# Mutational analysis of a minibinder against a Mycoplasma helix-turn-helix protein

A glutamate flanked by an arginine and a lysine sits at the heart of this binding site, where the target's N-terminal loop gives way to a helix. The target is a sigma factor-like helix-turn-helix DNA-binding protein from an unclassified Mycoplasma, possibly a single domain of it.

Target sequence: MKKNPLNEREKWLVYYDRYEHFLTQAQKQTFHLYYLEDLTLQEVADVLATTRQAVSDTLKKARQKLSSVAAKLRG

Starting 86-residue minibinder: SDEEEDEEEREYREMAMEGIAARLIKRLKELNLGEYEDLIKEFESKMKAKDREGALKIAKELHKKAAKDLSPFEKREFNRLEELLQ

Computed backbone of the complex, before any changes:
Amino acid sequence: MKKNPLNEREKWLVYYDRYEHFLTQAQKQTFHLYYLEDLTLQEVADVLATTRQAVSDTLKKARQKLSSVAAKLRG
Amino acid sequence: SDEEEDEEEREYREMAMEGIAARLIKRLKELNLGEYEDLIKEFESKMKAKDREGALKIAKELHKKAAKDLSPFEKREFNRLEELLQ
Repeated sequence: MKKNPLNEREKWLVYYDRYEHFLTQAQKQTFHLYYLEDLTLQEVADVLATTRQAVSDTLKKARQKLSSVAAKLRG
Repeated sequence: SDEEEDEEEREYREMAMEGIAARLIKRLKELNLGEYEDLIKEFESKMKAKDREGALKIAKELHKKAAKDLSPFEKREFNRLEELLQ
């Protein structure tokens, strides 16, 4: 009651803090801007000089990798 | 089972707490303000010892001392760390 539960952003950050070394440099950079700097997809795209869709695709791949590694190493 | 979910959630909260603390400590060291060095070391010690009450006290002090140098996002991370340490 006194503490808010972890939101989805925080749960992804838990995986990232432990397993980021399995991500490519581009994936880490994109993930950092979106999840740690809390930028919108468009803001990340502007910083990286790319498109919103490319950012979205990179984040999807990063999340898939983090989930896969977390499942293997946790179990 | 509900017992497994509660333990997993508790584990995730612990890892989130440790992750936020590590990121904030890195930021504080980058600010390179010598007066914080002893507090940072003590904070790290309390976190390693899982002394939540001691860690919370120091986190609040570090938050105050660094306030002018923190981005809005980093301030929110400090607030969240303080909440999780309770």

All structures here are computed, so every effect on binding is a prediction rather than a measurement.

The binder meets the target with helices 1 and 4. Each variant carries the binder mutations in its heading and is compared with the baseline, the best design up to that point.

## Isoleucine 20 to tyrosine, phenylalanine 73 to leucine

Ile20 in helix 1 has no lasting contact, while Phe73 in helix 4 rests against target Arg9, Leu36 and Asp38. The variant ranks level with the baseline and is set aside. Tyr20 hydrogen-bonds to target Glu10, Leu73 lies against target Glu37 and Asp38, and binder Glu77 pairs with target Arg9. The added polar contacts bring no evident net benefit.

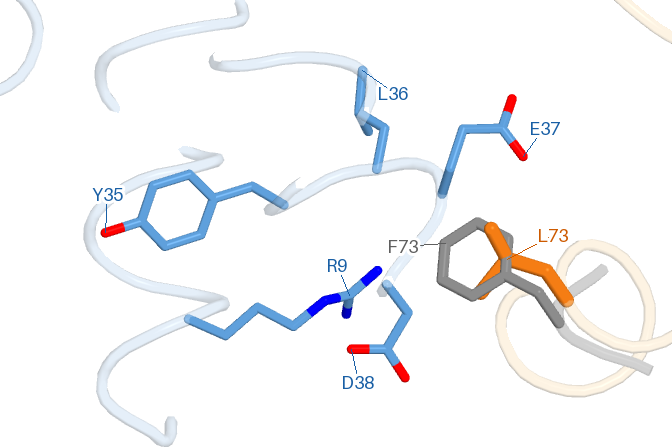
Phenylalanine 73 to leucine, with the old side chain gray, the new one orange, and target Arg9, Leu36, Glu37 and Asp38 blue. The close-ups each come from a single predicted structure, whose polar contacts are dashed; the text follows the consensus of the predictions, so the two can differ.

## Tyrosine 12 to histidine, arginine 13 to methionine, glutamate 83 to tyrosine, leucine 84 to phenylalanine

In helix 1, Tyr12 hydrogen-bonds to target Tyr15, and Arg13 engages the target's Asn4 backbone and Leu6. In helix 4, Glu83 grazes Asn4 and Leu84 has no steady partner. This variant ranks far lower, with no reliable placement on the target. Methionine cannot reproduce arginine's hydrogen bond, which may contribute.

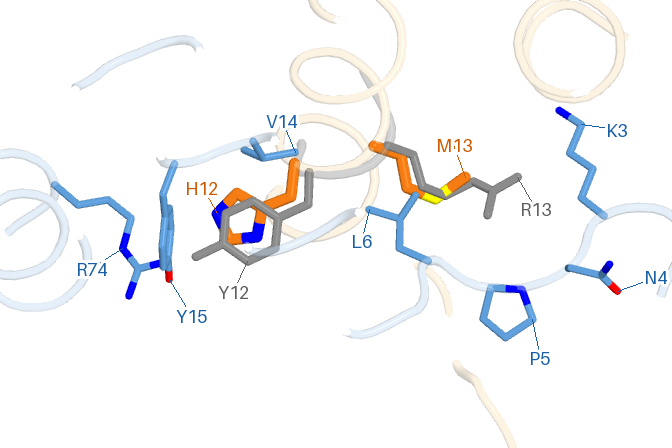
Tyrosine 12 to histidine and arginine 13 to methionine, overlaid on the baseline pose near target Asn4, Leu6 and Tyr15.

## Arginine 13 to glutamate, glycine 19 to tyrosine, arginine 23 to lysine, glutamate 83 to asparagine

Arg13 and Glu83 face the target's N-terminal loop. Along helix 1, Gly19 brushes target Asp17, while Arg23 forms a salt bridge with it and touches target Leu36. The combination ranks far lower, and its binding geometry is uncertain. One plausible cost is that glutamate cannot donate a hydrogen bond to the loop backbone.

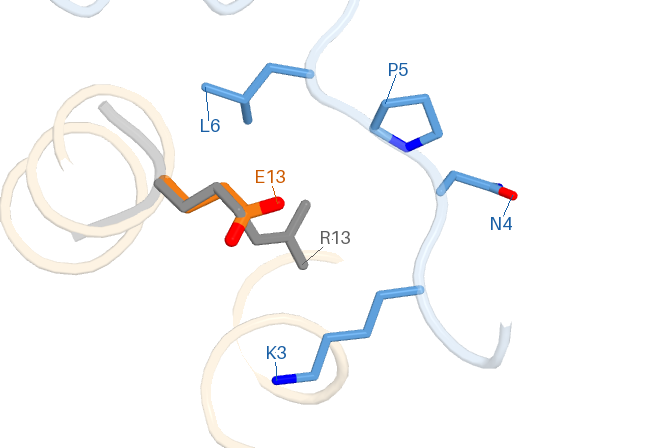
Arginine 13 to glutamate, overlaid on the baseline pose beside target Lys3 through Leu6.

## Aspartate 2 to glutamate, isoleucine 20 to tyrosine

Neither of these helix 1 residues touches the target consistently. The ranking is essentially unchanged, and the starting design stays. Glu2 finds no partner, while the bonds from binder Tyr20 to target Glu10 and binder Glu77 to target Arg9 reappear. They may only repay the cost of displacing water from those groups.

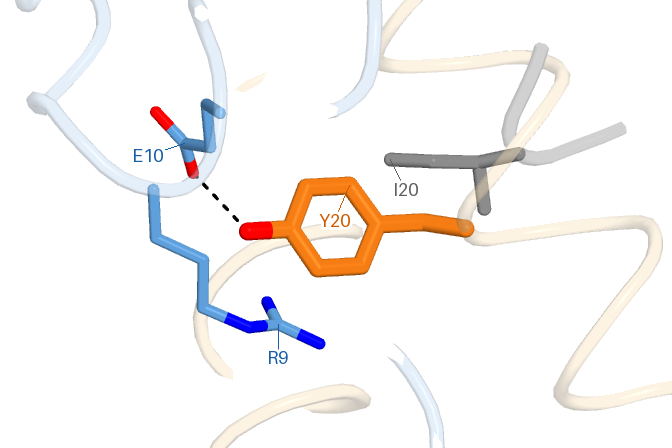
Isoleucine 20 to tyrosine, with target Arg9 and Glu10.

## Alanine 16 to valine, phenylalanine 73 to tryptophan, glutamate 83 to leucine, glutamine 86 to aspartate

Ala16 in helix 1 sits against target Leu6, Phe73 covers the patch around target Asp38, and Glu83 skims target Asn4. Terminal Gln86 has no regular contact. The variant ranks far lower. No dependable complex emerges to explain why, although valine and tryptophan could each crowd an existing contact.

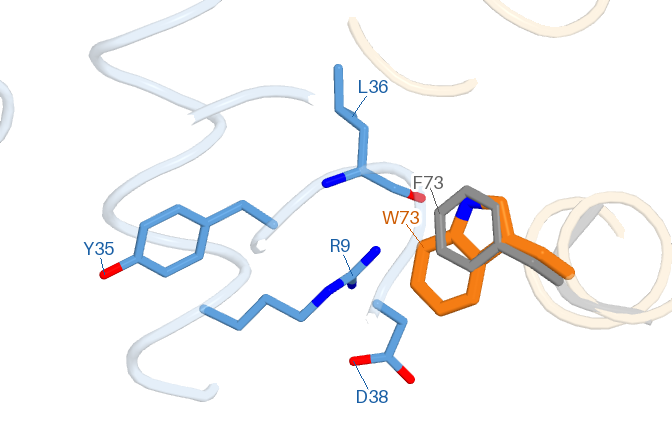
Phenylalanine 73 to tryptophan, superimposed on the baseline pose near target Arg9, Leu36 and Asp38.

## Aspartate 2 to glutamate, tyrosine 12 to methionine, arginine 27 to lysine, phenylalanine 73 to leucine

Asp2 and Arg27 in helix 1 lack steady contacts. Tyr12 engages target Tyr15, and Phe73 touches target Arg9, Leu36 and Asp38. This variant ranks higher, and all four mutations enter the baseline.

Met12 spreads across target Lys11, Val14 and Tyr15, and Leu73 meets target Glu37 and Asp38. Binder Glu9 gains a salt bridge to target Lys2, although binder Arg23 now lies near the like-charged target Arg9. Flexible, nonpolar methionine is the likeliest contributor, since Glu2 and Leu73 appear in earlier neutral variants and Lys27 has no partner, but its effect is not isolated.

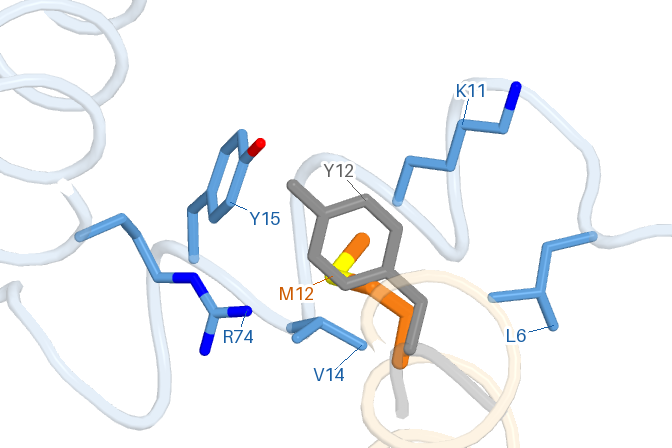
Tyrosine 12 to methionine, with target Lys11, Val14 and Tyr15.

## Methionine 12 to arginine, arginine 13 to tyrosine, leucine 73 to phenylalanine, leucine 84 to alanine

Met12 and Leu73 hold the contacts just described, Arg13 bonds to the backbone of target Lys3 and Asn4, and Leu84 grazes target Asn4 and Leu6. The result ranks far lower and cannot be positioned with confidence. Arg12 may be repelled by target Lys11, and tyrosine may fit the loop poorly.

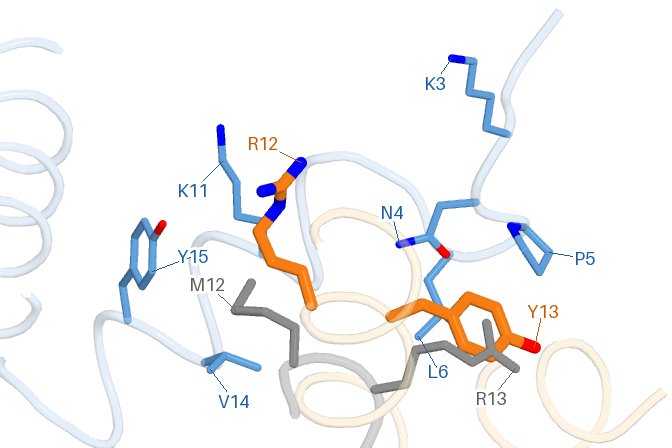
Methionine 12 to arginine and arginine 13 to tyrosine, with target Lys3, Asn4, Lys11 and Tyr15.

## Aspartate 6 to threonine, methionine 12 to isoleucine, glycine 19 to phenylalanine, arginine 80 to glutamate

In helix 1, Asp6 and Gly19 lightly touch target Lys2 and Asp17, respectively, and Met12 covers the target's Val14 patch. Arg80 in helix 4 pairs with target Glu10 and hydrogen-bonds to the backbone of target Asn4 and Pro5. Together the mutations rank far lower.

Glu80 finds target Asn7 and Arg9 but brings negative charge beside Glu10, a likely penalty. Ile12 contacts target Leu6, Val14 and Tyr15, and Phe19 reaches target Leu13 and Asp17. Meanwhile, binder Glu9 and Ala16 lose their partners.

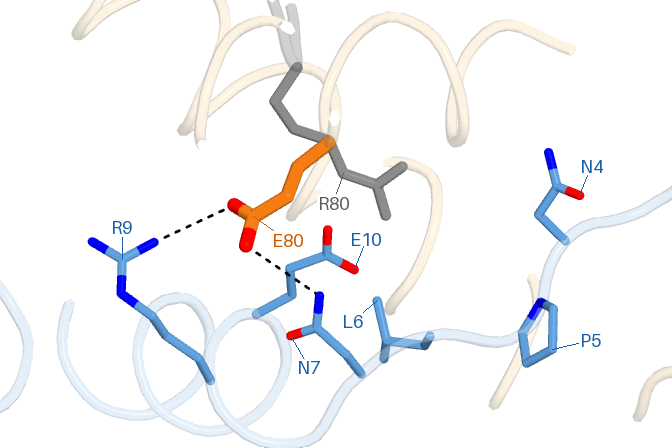
Arginine 80 to glutamate, with target Asn4, Pro5, Asn7, Arg9 and Glu10.

## Methionine 12 to leucine, arginine 80 to glutamine

Met12 lies on the target helix, while Arg80 links target Glu10 to the loop backbone. With both replaced, the design ranks far lower. Leu12 and Gln80 make only glancing contacts, and binder Glu9 trades target Lys2 for the backbone of target Leu6. Shorter reach and the missing positive charge probably matter, though the two mutations cannot be separated.

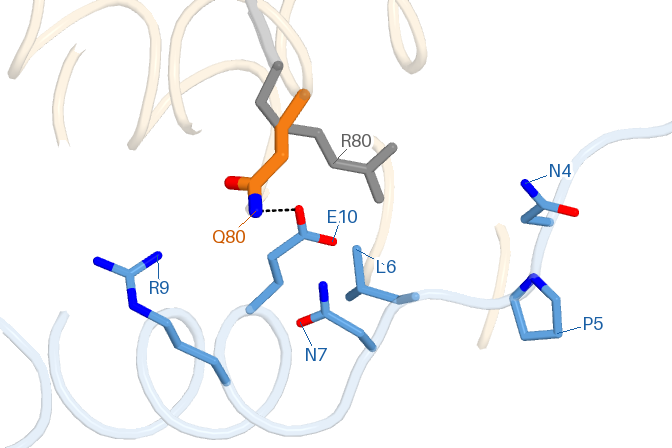
Arginine 80 to glutamine, with target Asn4, Pro5, Asn7 and Glu10.

## Glutamate 8 to aspartate, glutamate 77 to tyrosine

Glu8 in helix 1 forms a salt bridge with target Arg74, as Glu77 in helix 4 does with target Arg9. The variant ranks lower. Asp8 keeps its bridge but loses packing, and Tyr77 instead hydrogen-bonds to the target's Leu36 backbone. Binder Glu11 also loses its bridge to Arg74, and binder Arg80 its bond to target Asn4. Reduced charge pairing is a plausible cause.

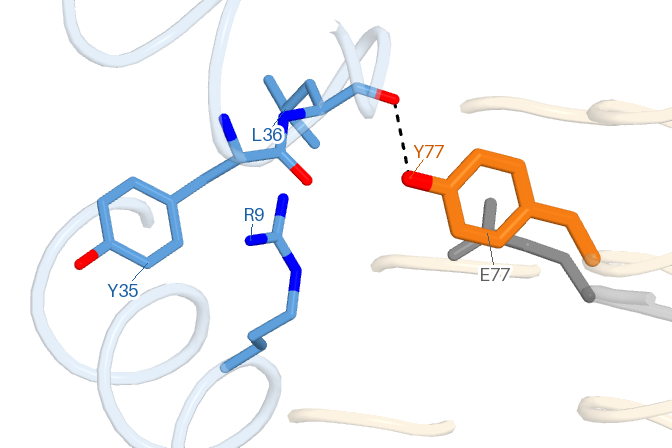
Glutamate 77 to tyrosine, with target Arg9, Tyr35 and Leu36.

## Methionine 12 to leucine, methionine 15 to phenylalanine, arginine 80 to tyrosine, glutamate 83 to lysine

Both helix 1 methionines touch target Val14, and Met15 also reaches target Arg18. Arg80 pairs with target Glu10, while Glu83 brushes target Asn4. This design ranks far lower and yields no trustworthy arrangement. Removing the Arg80 salt bridge is again a suspect, as is the recurring Leu12.

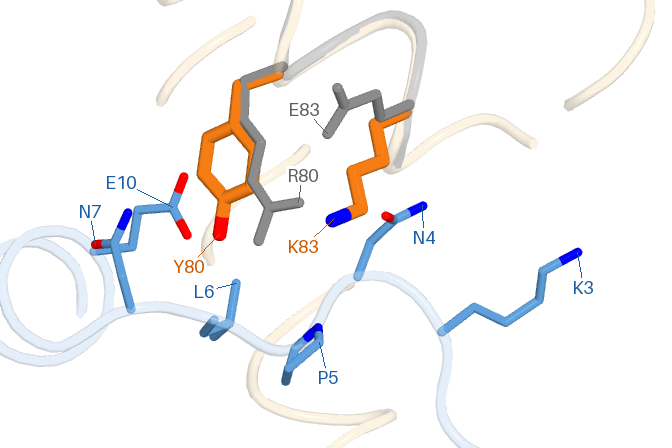
Arginine 80 to tyrosine and glutamate 83 to lysine, overlaid on the baseline pose near target Asn4, Pro5 and Glu10.

## Isoleucine 20 to valine, leucine 73 to phenylalanine

Ile20 just reaches target Glu10, and Leu73 rests on target Glu37 and Asp38. The pair ranks lower than the baseline. The shorter Val20 has no persistent contact, while Phe73 exchanges Glu37 for target Arg9. Leucine may suit this patch better, though trimming position 20 could also account for the decline.

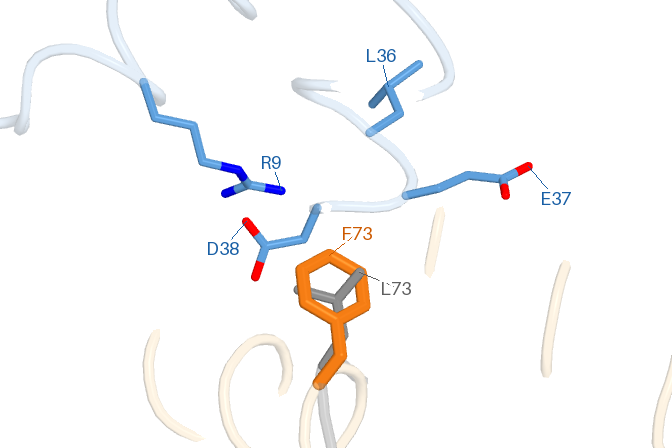
Leucine 73 to phenylalanine, with target Arg9, Leu36, Glu37 and Asp38.

## Arginine 13 to lysine, glutamate 83 to tyrosine

Arg13 bonds to the backbone of target Lys3 and Asn4 and leans on target Leu6, whereas Glu83 scarcely meets Asn4. The variant ranks higher and becomes the baseline.

Lys13 preserves both hydrogen bonds. Tyr83 lies against target Asn4 and Pro5 and bonds to Asn4 through its own backbone. Binder Ile20 and Leu84 settle onto target Glu10 and Leu6, respectively, although binder Arg80 loses its Asn4 bond. Aromatic rings often pack well against proline, which may explain the gain, but lysine could share the credit.

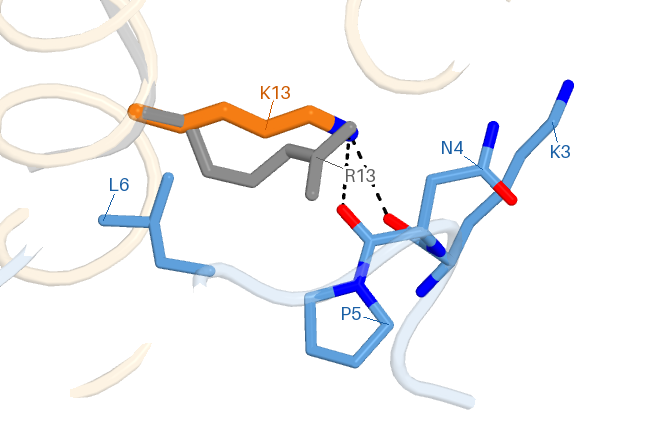
Arginine 13 to lysine, with target Lys3, Asn4, Pro5 and Leu6.

## Leucine 73 to phenylalanine, tyrosine 83 to leucine

Leu73 contacts target Glu37 and Asp38, and Tyr83 covers target Asn4 and Pro5. Replacing them gives a far lower rank. Leu83 retains the backbone bond without the packing, and Phe73 touches target Leu36 and Asp38. New salt bridges to target Lys2 and Asp17 do not compensate. The result suggests a role for the tyrosine ring, though Phe73 may also contribute.

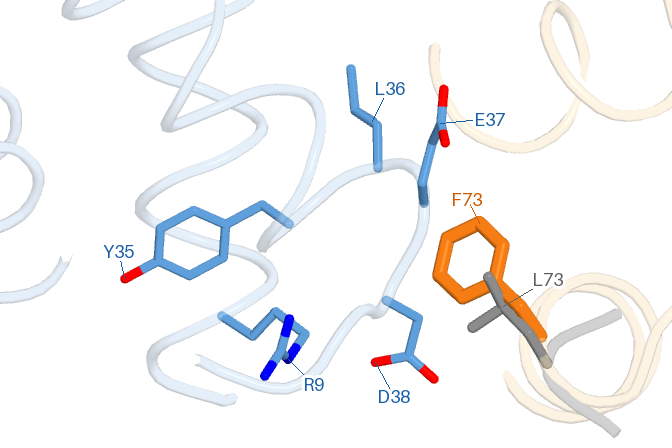
Leucine 73 to phenylalanine, with target Arg9 and Tyr35 through Asp38.

## Methionine 12 to phenylalanine, arginine 23 to leucine, arginine 80 to isoleucine, leucine 84 to histidine

These residues touch, in order, the target's Val14 patch, Leu36, Glu10 with Pro5, and Leu6. The variant ranks far lower, and its position on the target is unresolved. Any relief of repulsion between binder Arg23 and target Arg9 seems outweighed, perhaps by the loss of Arg80.

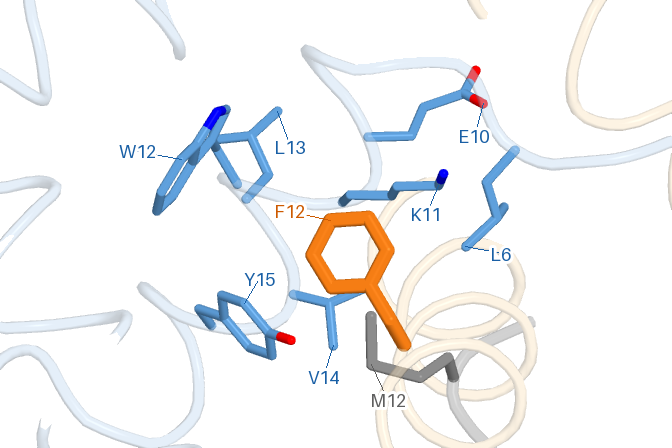
Methionine 12 to phenylalanine, superimposed on the baseline pose near target Lys11, Val14 and Tyr15.

## Glycine 19 to alanine, arginine 23 to valine, leucine 73 to glycine, glutamate 77 to arginine

Gly19 grazes target Asp17, Arg23 and Leu73 cover target Leu36 through Asp38, and Glu77 pairs with target Arg9. The design ranks far lower, without a convincing docked structure. Glycine removes a packing side chain and may destabilize helix 4, while Arg77 would probably repel Arg9.

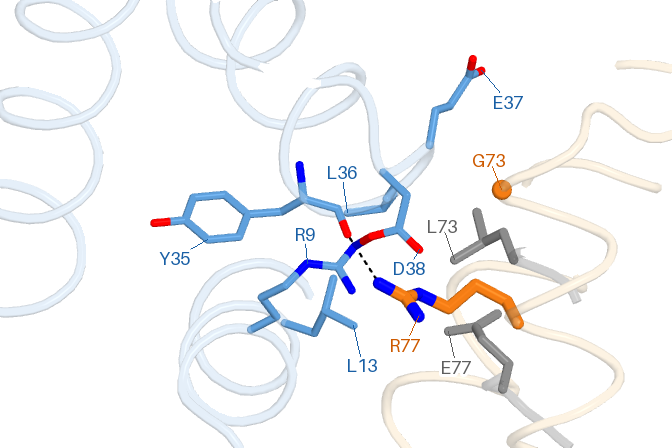
Glutamate 77 to arginine and leucine 73 to glycine, overlaid on the baseline pose near target Arg9, Glu37 and Asp38.

## The resulting design and the target's preferences

The best design combines aspartate 2 to glutamate, tyrosine 12 to methionine, arginine 13 to lysine, arginine 27 to lysine, phenylalanine 73 to leucine and glutamate 83 to tyrosine. It ranks far higher than the start, and its interface is predicted with confidence.

Final sequence: SEEEEDEEEREMKEMAMEGIAARLIKKLKELNLGEYEDLIKEFESKMKAKDREGALKIAKELHKKAAKDLSPLEKREFNRLEYLLQ

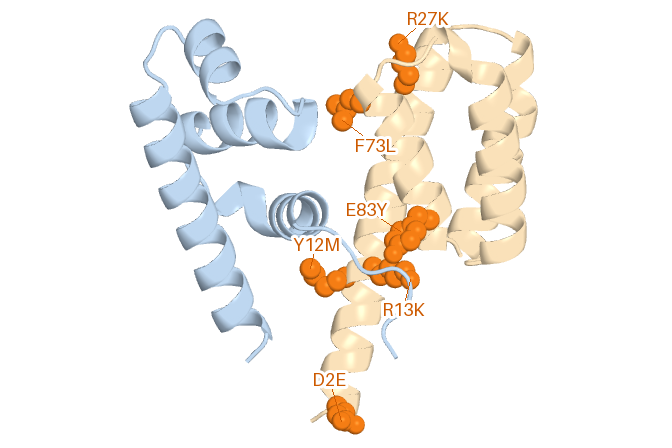
The final complex, with the target pale blue, the binder pale orange and side chains that differ from the start as orange spheres.

The predictions favor a binder that holds the target's N-terminal loop from both helices. Lysine or arginine at binder position 13 donates hydrogen bonds to its backbone, Tyr83 covers target Asn4 and Pro5, and small Ala16 and nonpolar Leu84 meet target Leu6. Binder Arg80 joins this loop to target Glu10, and every variant replacing it ranks far lower, although always alongside other mutations.

Elsewhere, the predictions favor flexible methionines at binder positions 12 and 15 over target Val14 and, more tentatively, leucine at 73. Complementary charges complete the interface, with binder Glu8, Glu9, Arg76 and Glu77 facing target Arg74, Lys2, Asp38 and Arg9, respectively. The modeled results argue against removing the positive charge at 13 or 80, giving up the acid at 77, or changing several established contacts at once for bulkier side chains.